# Mutations in a nanobody directed at an Enterovibrio coralii AraC/XylS-type domain

The site on this HTH araC/xylS-type domain-containing protein from Enterovibrio coralii poses a problem of mixed chemistry. Aromatic and methionine side chains lie among acidic and basic ones, across helices and loops, so a binder must cover oily surface while accommodating charges of both signs. All structures and effects on binding here are a model's estimates, and none has been measured.

Target (possibly one domain of the protein): MLATALFISERSLQRRFKAVFGYTFKEALISARLENAKTLLAKGEKVSDVSIACGFNEPSYFSKSFKARFGYTPTQYREMTEKEEV

Starting nanobody: EVQLAESGGGLVEPGGSLRLSCAASGRTFSINRMGWGRQAPGKQRELVATINKKGRANYVDSVKGRFTISRDNAKNTVYLQMNSLKPEDTAVYYCNAEFKERFGFTYASWGQGTQVTVSS

Predicted complex (target, then binder):
């Protein structure tokens, strides 16, 4: 019975995660991908290559998601951070 | 969530100076990059300057040598010293801060903005 409680449905787990953290597993996944993207952009990698490497199927969605999260485009971020320590 | 409060905007003559301040409050597990953007009427918001946790600053070319970004990590406050102001610097200036939440993901917040007007 305890093992069953630990292996709850995906929907129930998403609700618990959101209740604790205020976001879903999908939001967490997108957040992790955008975090990786920041690292690659800071190294000077091309925006299109970063989009693919971080698991975004559509470059425009990547750019939109990145801007929505951080307030600047991937290109702006890359230009402002190429010389920063990671 | 992190709240950002800008101050220091105003009306100034060309060649003048202003100093902007922005304090971050609320959940402050870790404030990483801080910075300033600006939006002129009818234009898109553009980045102006950023500063990382270690104090390394970056600037867009149009403000290099005139603007200086700095931060006080103990106060979670970022500053923008704006010298030799030009009419084209007229914009609403927005503070930006990247913070880590408890789970380690990075988010960013923007402030409400402070008006800077450079006019003779």
């Amino acid at each position: 019975m305890l093992a069953t409680a630990l292996f709850i449905s995906e929907r129930s787990l998403q609700r618990r995660f959101k209740a604790v953290f205020g976001y879903t597993f999908k939001e967490a996944l997108i957040s992790a991908r955008l975090e990786n993207a920041k690292t690659l952009l800071a190294k000077g990698e091309k925006v299109s290559d970063v989009s693919i490497a971080c698991g975004f199927n559509e470059p425009s969605y990547f750019s939109k998601s990145f801007k929505a999260r951080f307030g600047y485009t991937p290109t702006q971020y890359r230009e402002m951070t190429e010389k920063e320590e990671v | 969530e992190v709240q950002l409060a800008e101050s220091g905007g105003g009306l100034v003559e060309p060649g003048g100076s202003l100093r902007l301040s922005c304090a971050a409050s609320g959940r402050t597990f870790s404030i990483n990059r801080m910075g300033w953007g600006r939006q002129a009427p009818g234009k898109q918001r553009e980045l102006v300057a950023t500063i990382n946790k270690k104090g390394r600053a970056n600037y867009v070319d149009s403000v290099k040598g005139r603007f200086t970004i700095s931060r006080d990590n103990a106060k979670n406050t970022v500053y923008l010293q704006m010298n030799s102001l030009k009419p084209e610097d007229t914009a609403v200036y927005y503070c930006n801060a990247e913070f880590k939440e408890r789970f380690g993901f990075t988010y960013a917040s923007w402030g409400q903005g402070t008006q800077v007007t450079v006019s003779s």

Numbering is sequential along each chain and follows no antibody scheme. Target residues are labelled as such, and all others belong to the nanobody. Initially, CDR3 meets the target from F21 to Y72, while CDR1 and CDR2 face target M80 and the acidic tail beyond it. Each round is compared with the parent, the best design up to that point.

Round 1. Y59F, in CDR2, leaves computed binding about level. Either ring only grazes target M80, so the hydroxyl seems to add little. A salt bridge appears between D61 and target K83, but R33 also approaches the like charge of target K38. The parent stays.

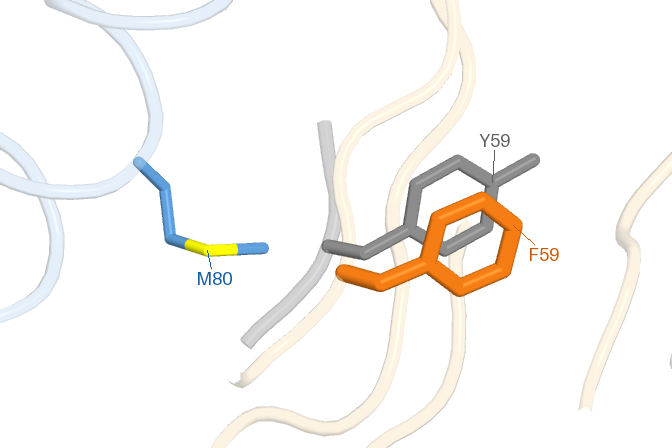
Y59F near target M80, with the old side chain gray, the new one orange and target residues blue, as in all close-ups. In every panel, a dashed line is a polar contact in that particular model; a bond that most other predictions lack is treated as absent in the text.

Round 2. Y107K, in CDR3, has a neutral predicted effect and is set aside. Tyrosine rests against target R69, whereas lysine hardly reaches it. That contact appears dispensable in this parent.

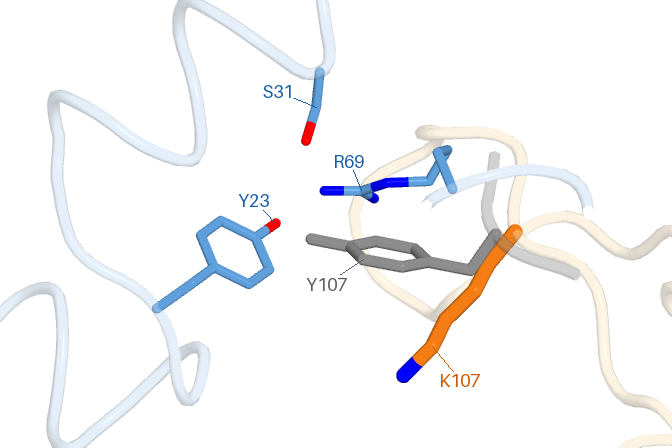
Y107K with target Y23, S31 and R69.

Round 3. E98V, in CDR3, underperforms in silico and is discarded. Glutamate forms a salt bridge with target K38 and a hydrogen bond with target Y72. Valine can make neither, which probably explains the loss, although the mutant's placement is too uncertain for its contacts to be read.

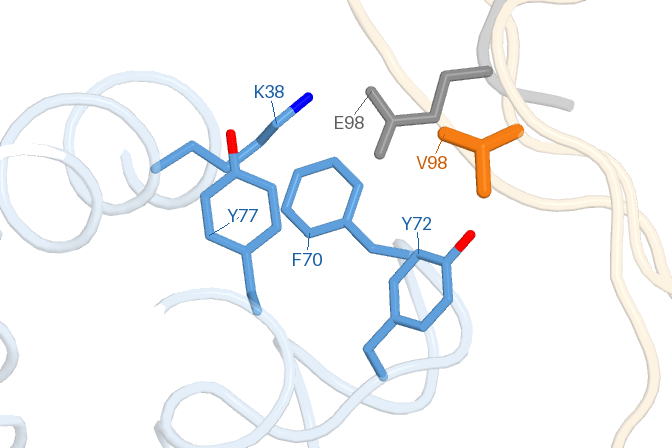
E98V with target K38, F70, Y72 and Y77.

Round 4. T50V, in CDR2, brings no clear predicted change, and T50 stays. The two similarly shaped side chains both lie against target M80, suggesting that this contact does not need a hydroxyl.

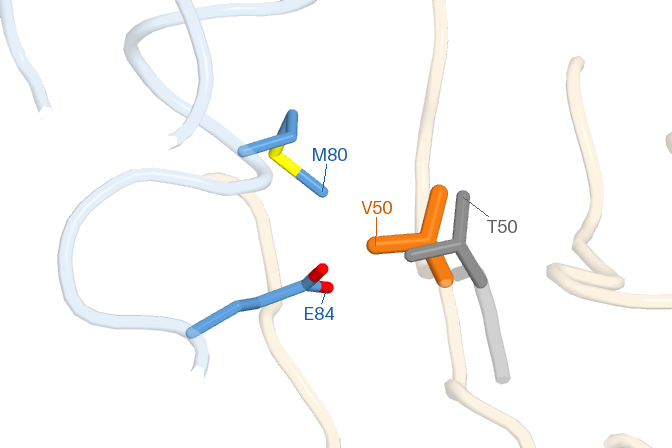
T50V with target M80 and E84.

Round 5. R33T, in CDR1, performs like the parent in silico and is not kept. The salt bridge to target E84 disappears, and threonine finds no lasting partner. Other contacts shift, including a new backbone hydrogen bond from R45 to target Q76, so the bridge is either worth little or compensated for.

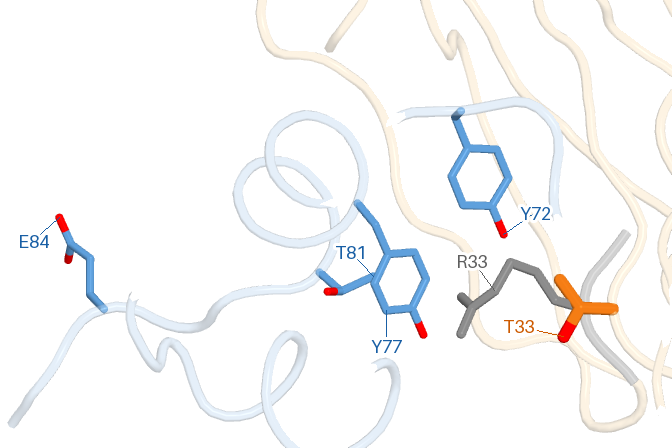
R33T with target Y72, Y77, T81 and E84.

Round 6. With T50R, in CDR2, computed binding holds steady. Arginine keeps the contact with target M80 and extends to target Y77, but hydrogen bonds from N58 and A108 to the backbone of target M80 and R69, respectively, are lost. The extra reach may simply be offset, and the parent remains.

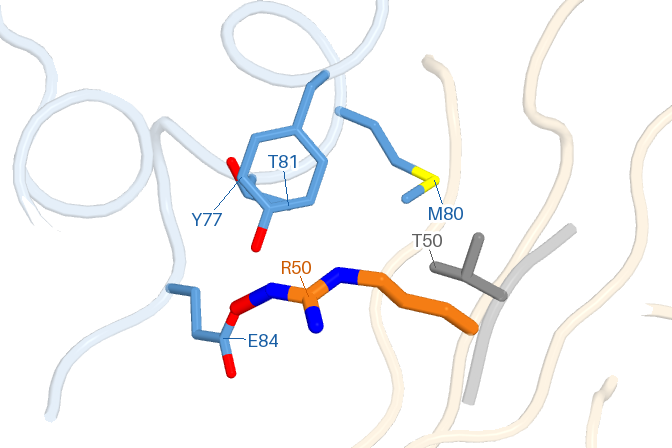
T50R with target Y77, M80, T81 and E84.

Round 7. F103P, in CDR3, yields neither a predicted gain nor a loss and is dropped. Proline gives up the ring's contact with target F21. Meanwhile, R102 meets target Y23 and the G104 backbone bonds to target S31, so the loop may compensate by rearranging.

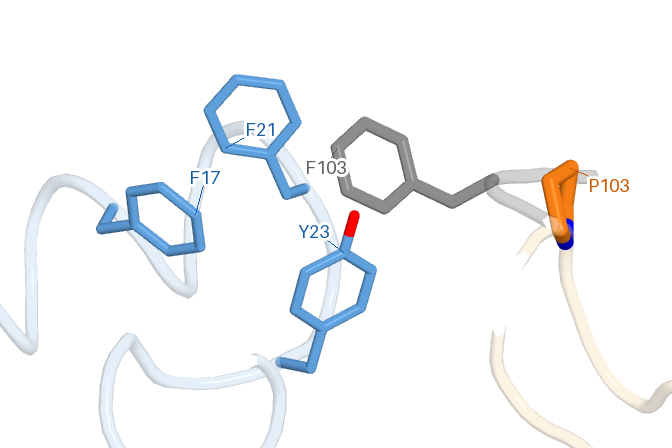
F103P with target F17, F21 and Y23.

Round 8. F103I/Y107W, both in CDR3, matches the parent in silico and is not adopted. Isoleucine still touches target F21, and tryptophan still lies against target R69. Together, these replacements appear to preserve the existing contacts without adding to them.

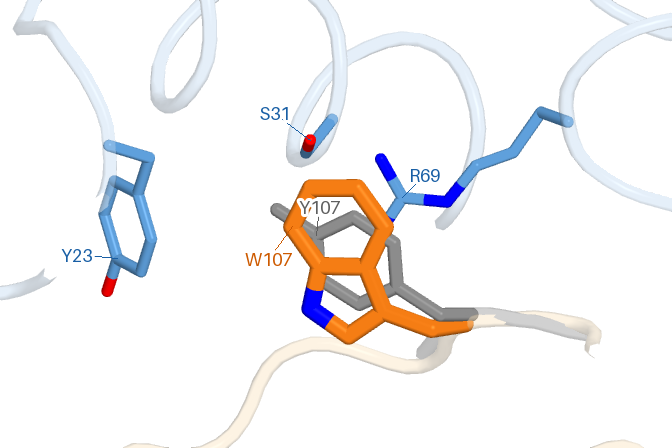
Y107W with target Y23, S31 and R69.

Round 9. For G104D, in CDR3, the predicted effect is negligible, and glycine stays. Both residues make only glancing contact with target E35, perhaps too remote for the added negative charge to matter.

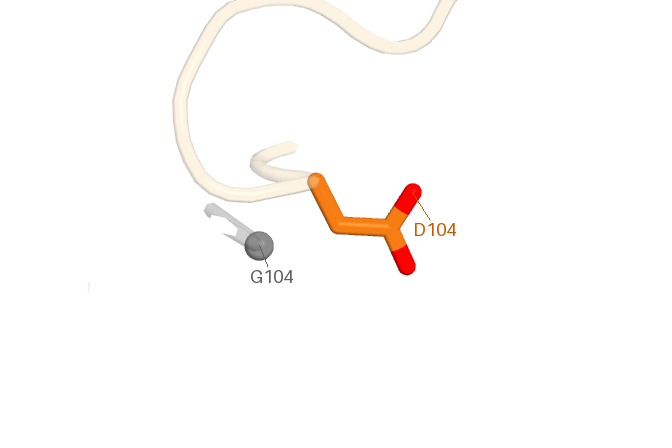
G104D, with no target residue close enough to be drawn.

Round 10. T106S, in CDR3, makes computed binding go up and becomes the parent. Threonine hydrogen-bonds to target E35 and touches target F70. Serine retains both interactions, adds a backbone hydrogen bond to target E35 and also bonds to target K38. Removing the methyl group plausibly lets the residue settle closer to this charged pair. The gain comes despite the loss of N58's bond to the target M80 backbone.

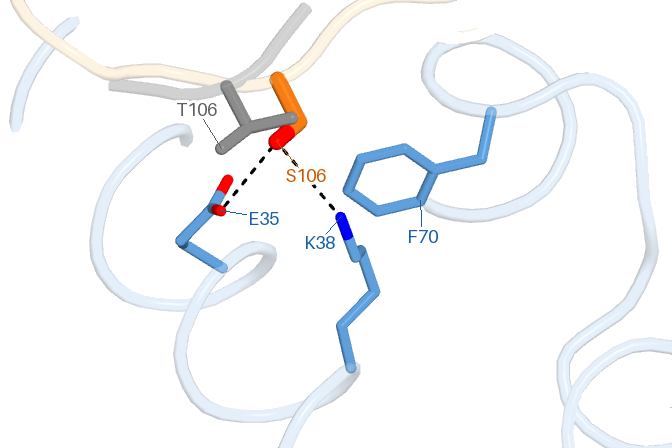
T106S with target E35, K38 and F70.

Round 11. N58Y, in CDR2, outperforms the parent in silico and is carried forward. Asparagine touches only target M80. Tyrosine lies against target E79, M80 and K83 and hydrogen-bonds to target E79, so it likely helps by combining a broad ring with a polar tip. Around target Y72, contacts from L47, T50 and N96 give way while the E98 hydrogen bond re-forms.

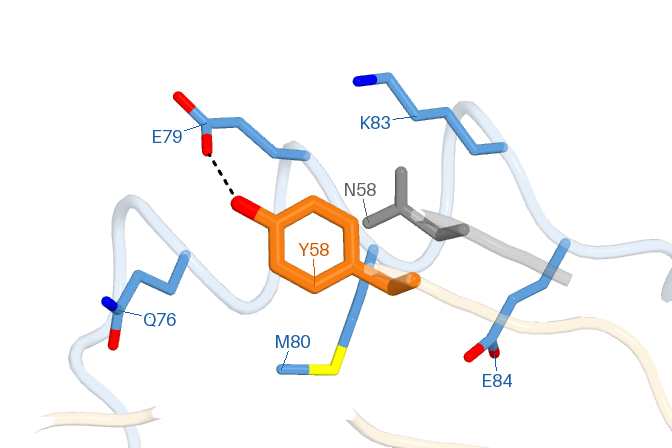
N58Y with target Q76, E79, M80, K83 and E84.

Round 12. S106K, in CDR3, produces a large predicted loss and is rejected. Serine's side-chain and backbone hydrogen bonds to target E35 vanish, and lysine merely brushes target R69. The backbone bond between A108 and target R69 also breaks. Although lysine could in principle pair with glutamate, it is probably too long for this spot and unwelcome beside target K38.

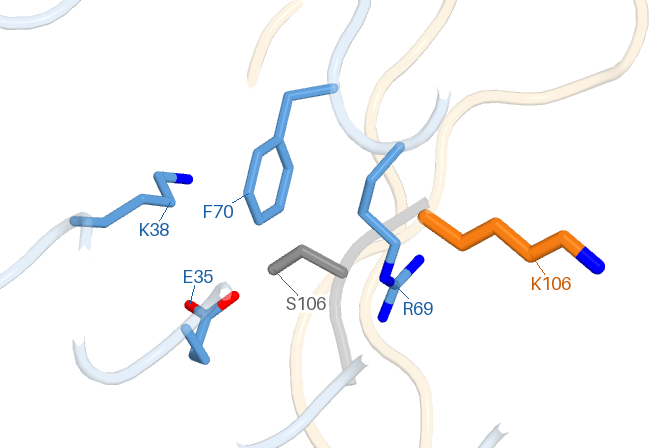
S106K with target E35, K38, R69 and F70.

Round 13. Computed binding goes down with F103V, in CDR3, so phenylalanine stays. In this parent the ring touches both target F21 and Y23, while valine reaches only the former. Size alone does not explain the loss, since proline was tolerated earlier, as was isoleucine alongside Y107W. The ring may matter more now that it also engages target Y23.

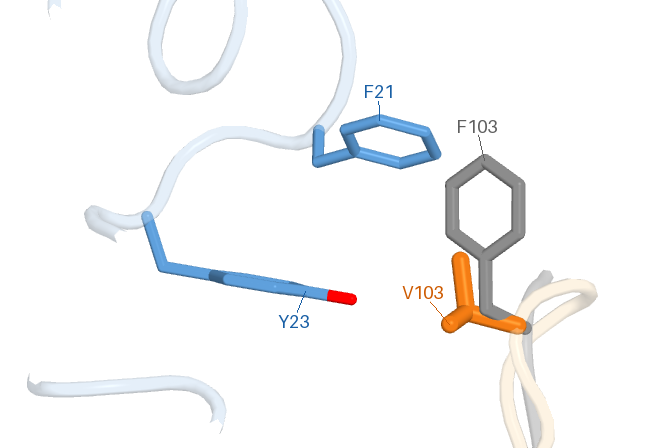
F103V with target F21 and Y23.

Round 14. R33I/N52T, in CDR1 and CDR2 respectively, gives a predicted gain and becomes the parent. Arginine bridges to target E84 and touches target M80, but sits near the like charge of target K38. Isoleucine instead rests against target Y77. At position 52, threonine turns a simple contact with target E84 into a hydrogen bond, and nearby R56 gains bonds to the backbone of target E79 and M80. Relieving repulsion while keeping a polar partner for target E84 is a plausible explanation, but neither mutation can be credited alone.

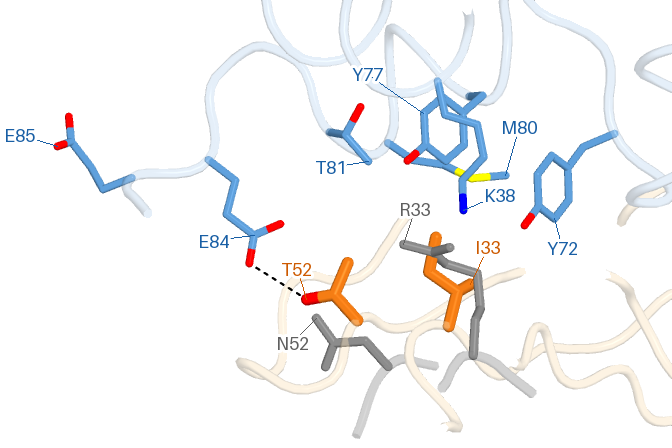
R33I/N52T with target K38, Y72, Y77, M80, T81, E84 and E85.

Round 15. The predicted effect of I33H/Y107F, in CDR1 and CDR3, is strongly negative, and both are discarded. Histidine touches target M80 in place of target Y77. Phenylalanine stays against target R69 but lacks the hydroxyl with which Y107, in this parent, bonds to target S31. R56 also loses its bonds to the target backbone, and L47 leaves target Y72. Either mutation, or both, could be responsible.

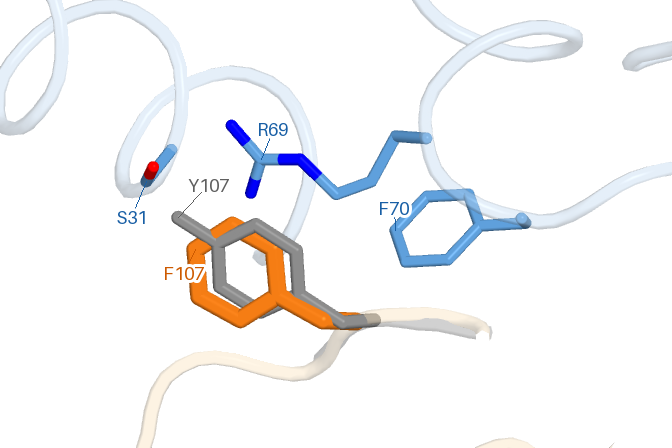
Y107F with target S31, R69 and F70.

Round 16. K54R, in CDR2, leaves computed binding essentially unchanged and is not retained. Both side chains hydrogen-bond to the backbone of target E85, and arginine's added contact with target E84 brings no evident benefit.

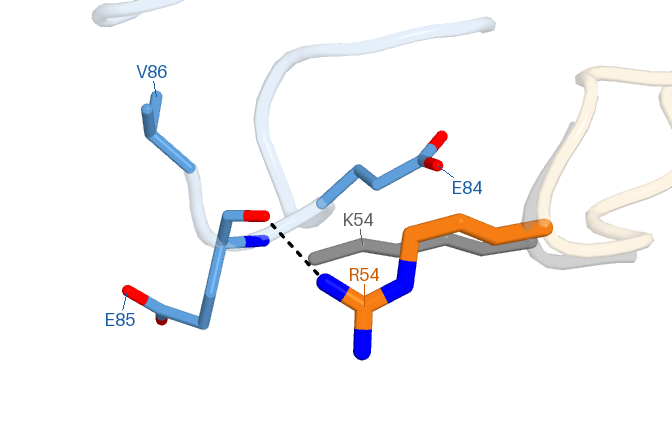
K54R with target E84, E85 and V86.

Round 17. G104H, in CDR3, underperforms in silico, and the parent stands. Glycine skims target E35, while histidine has no stable target contact. F103 loses touch with target Y23, and S106 no longer lies against target K38. Since aspartate was tolerated in an earlier parent, glycine does not seem essential, but the bulkier ring may disturb its neighbours.

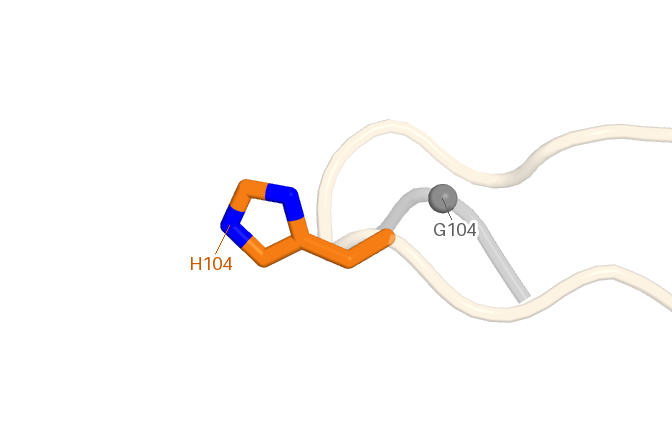
G104H, with no target residue close enough to be drawn.

The best design is the one from round 14, carrying R33I/N52T/N58Y/T106S. It shows a large predicted gain over the start, and its interface is modelled with moderate confidence.

Final nanobody: EVQLAESGGGLVEPGGSLRLSCAASGRTFSINIMGWGRQAPGKQRELVATITKKGRAYYVDSVKGRFTISRDNAKNTVYLQMNSLKPEDTAVYYCNAEFKERFGFSYASWGQGTQVTVSS

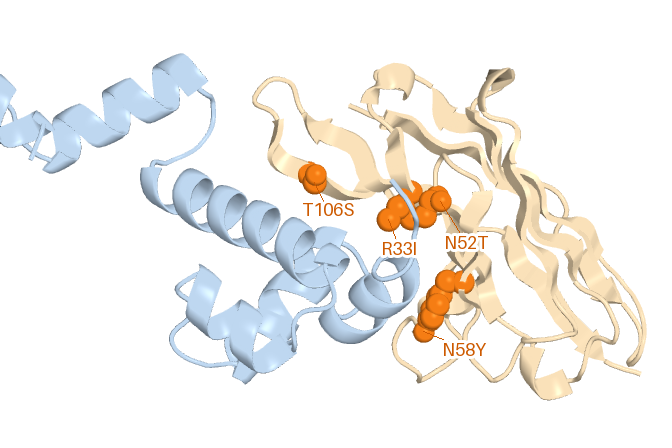
The final complex, with the target pale blue, the nanobody pale orange and side chains that differ from the start as orange spheres.

Against this target, the predictions favor precise polar contacts around target E35 and K38: an acidic side chain at 98 for target K38 and Y72, and a small hydroxyl-bearing one at 106, where serine outperforms threonine. Toward the target's C-terminus, they favor tyrosine at 58, covering target M80 and bonding to target E79. They also favor, as a pair, nonpolar I33 against target Y77 and hydrogen-bonding T52 at target E84, with R56 engaging the target backbone.

In the final model, F103 and F105 cover the patch around target Y23, although position 105 is untested. Positions 50, 54 and 59 tolerate the replacements tried, with no predicted benefit. The changes to avoid are lysine at 106, the I33H/Y107F combination, valine at 98 and, in the later parents, valine at 103 or histidine at 104.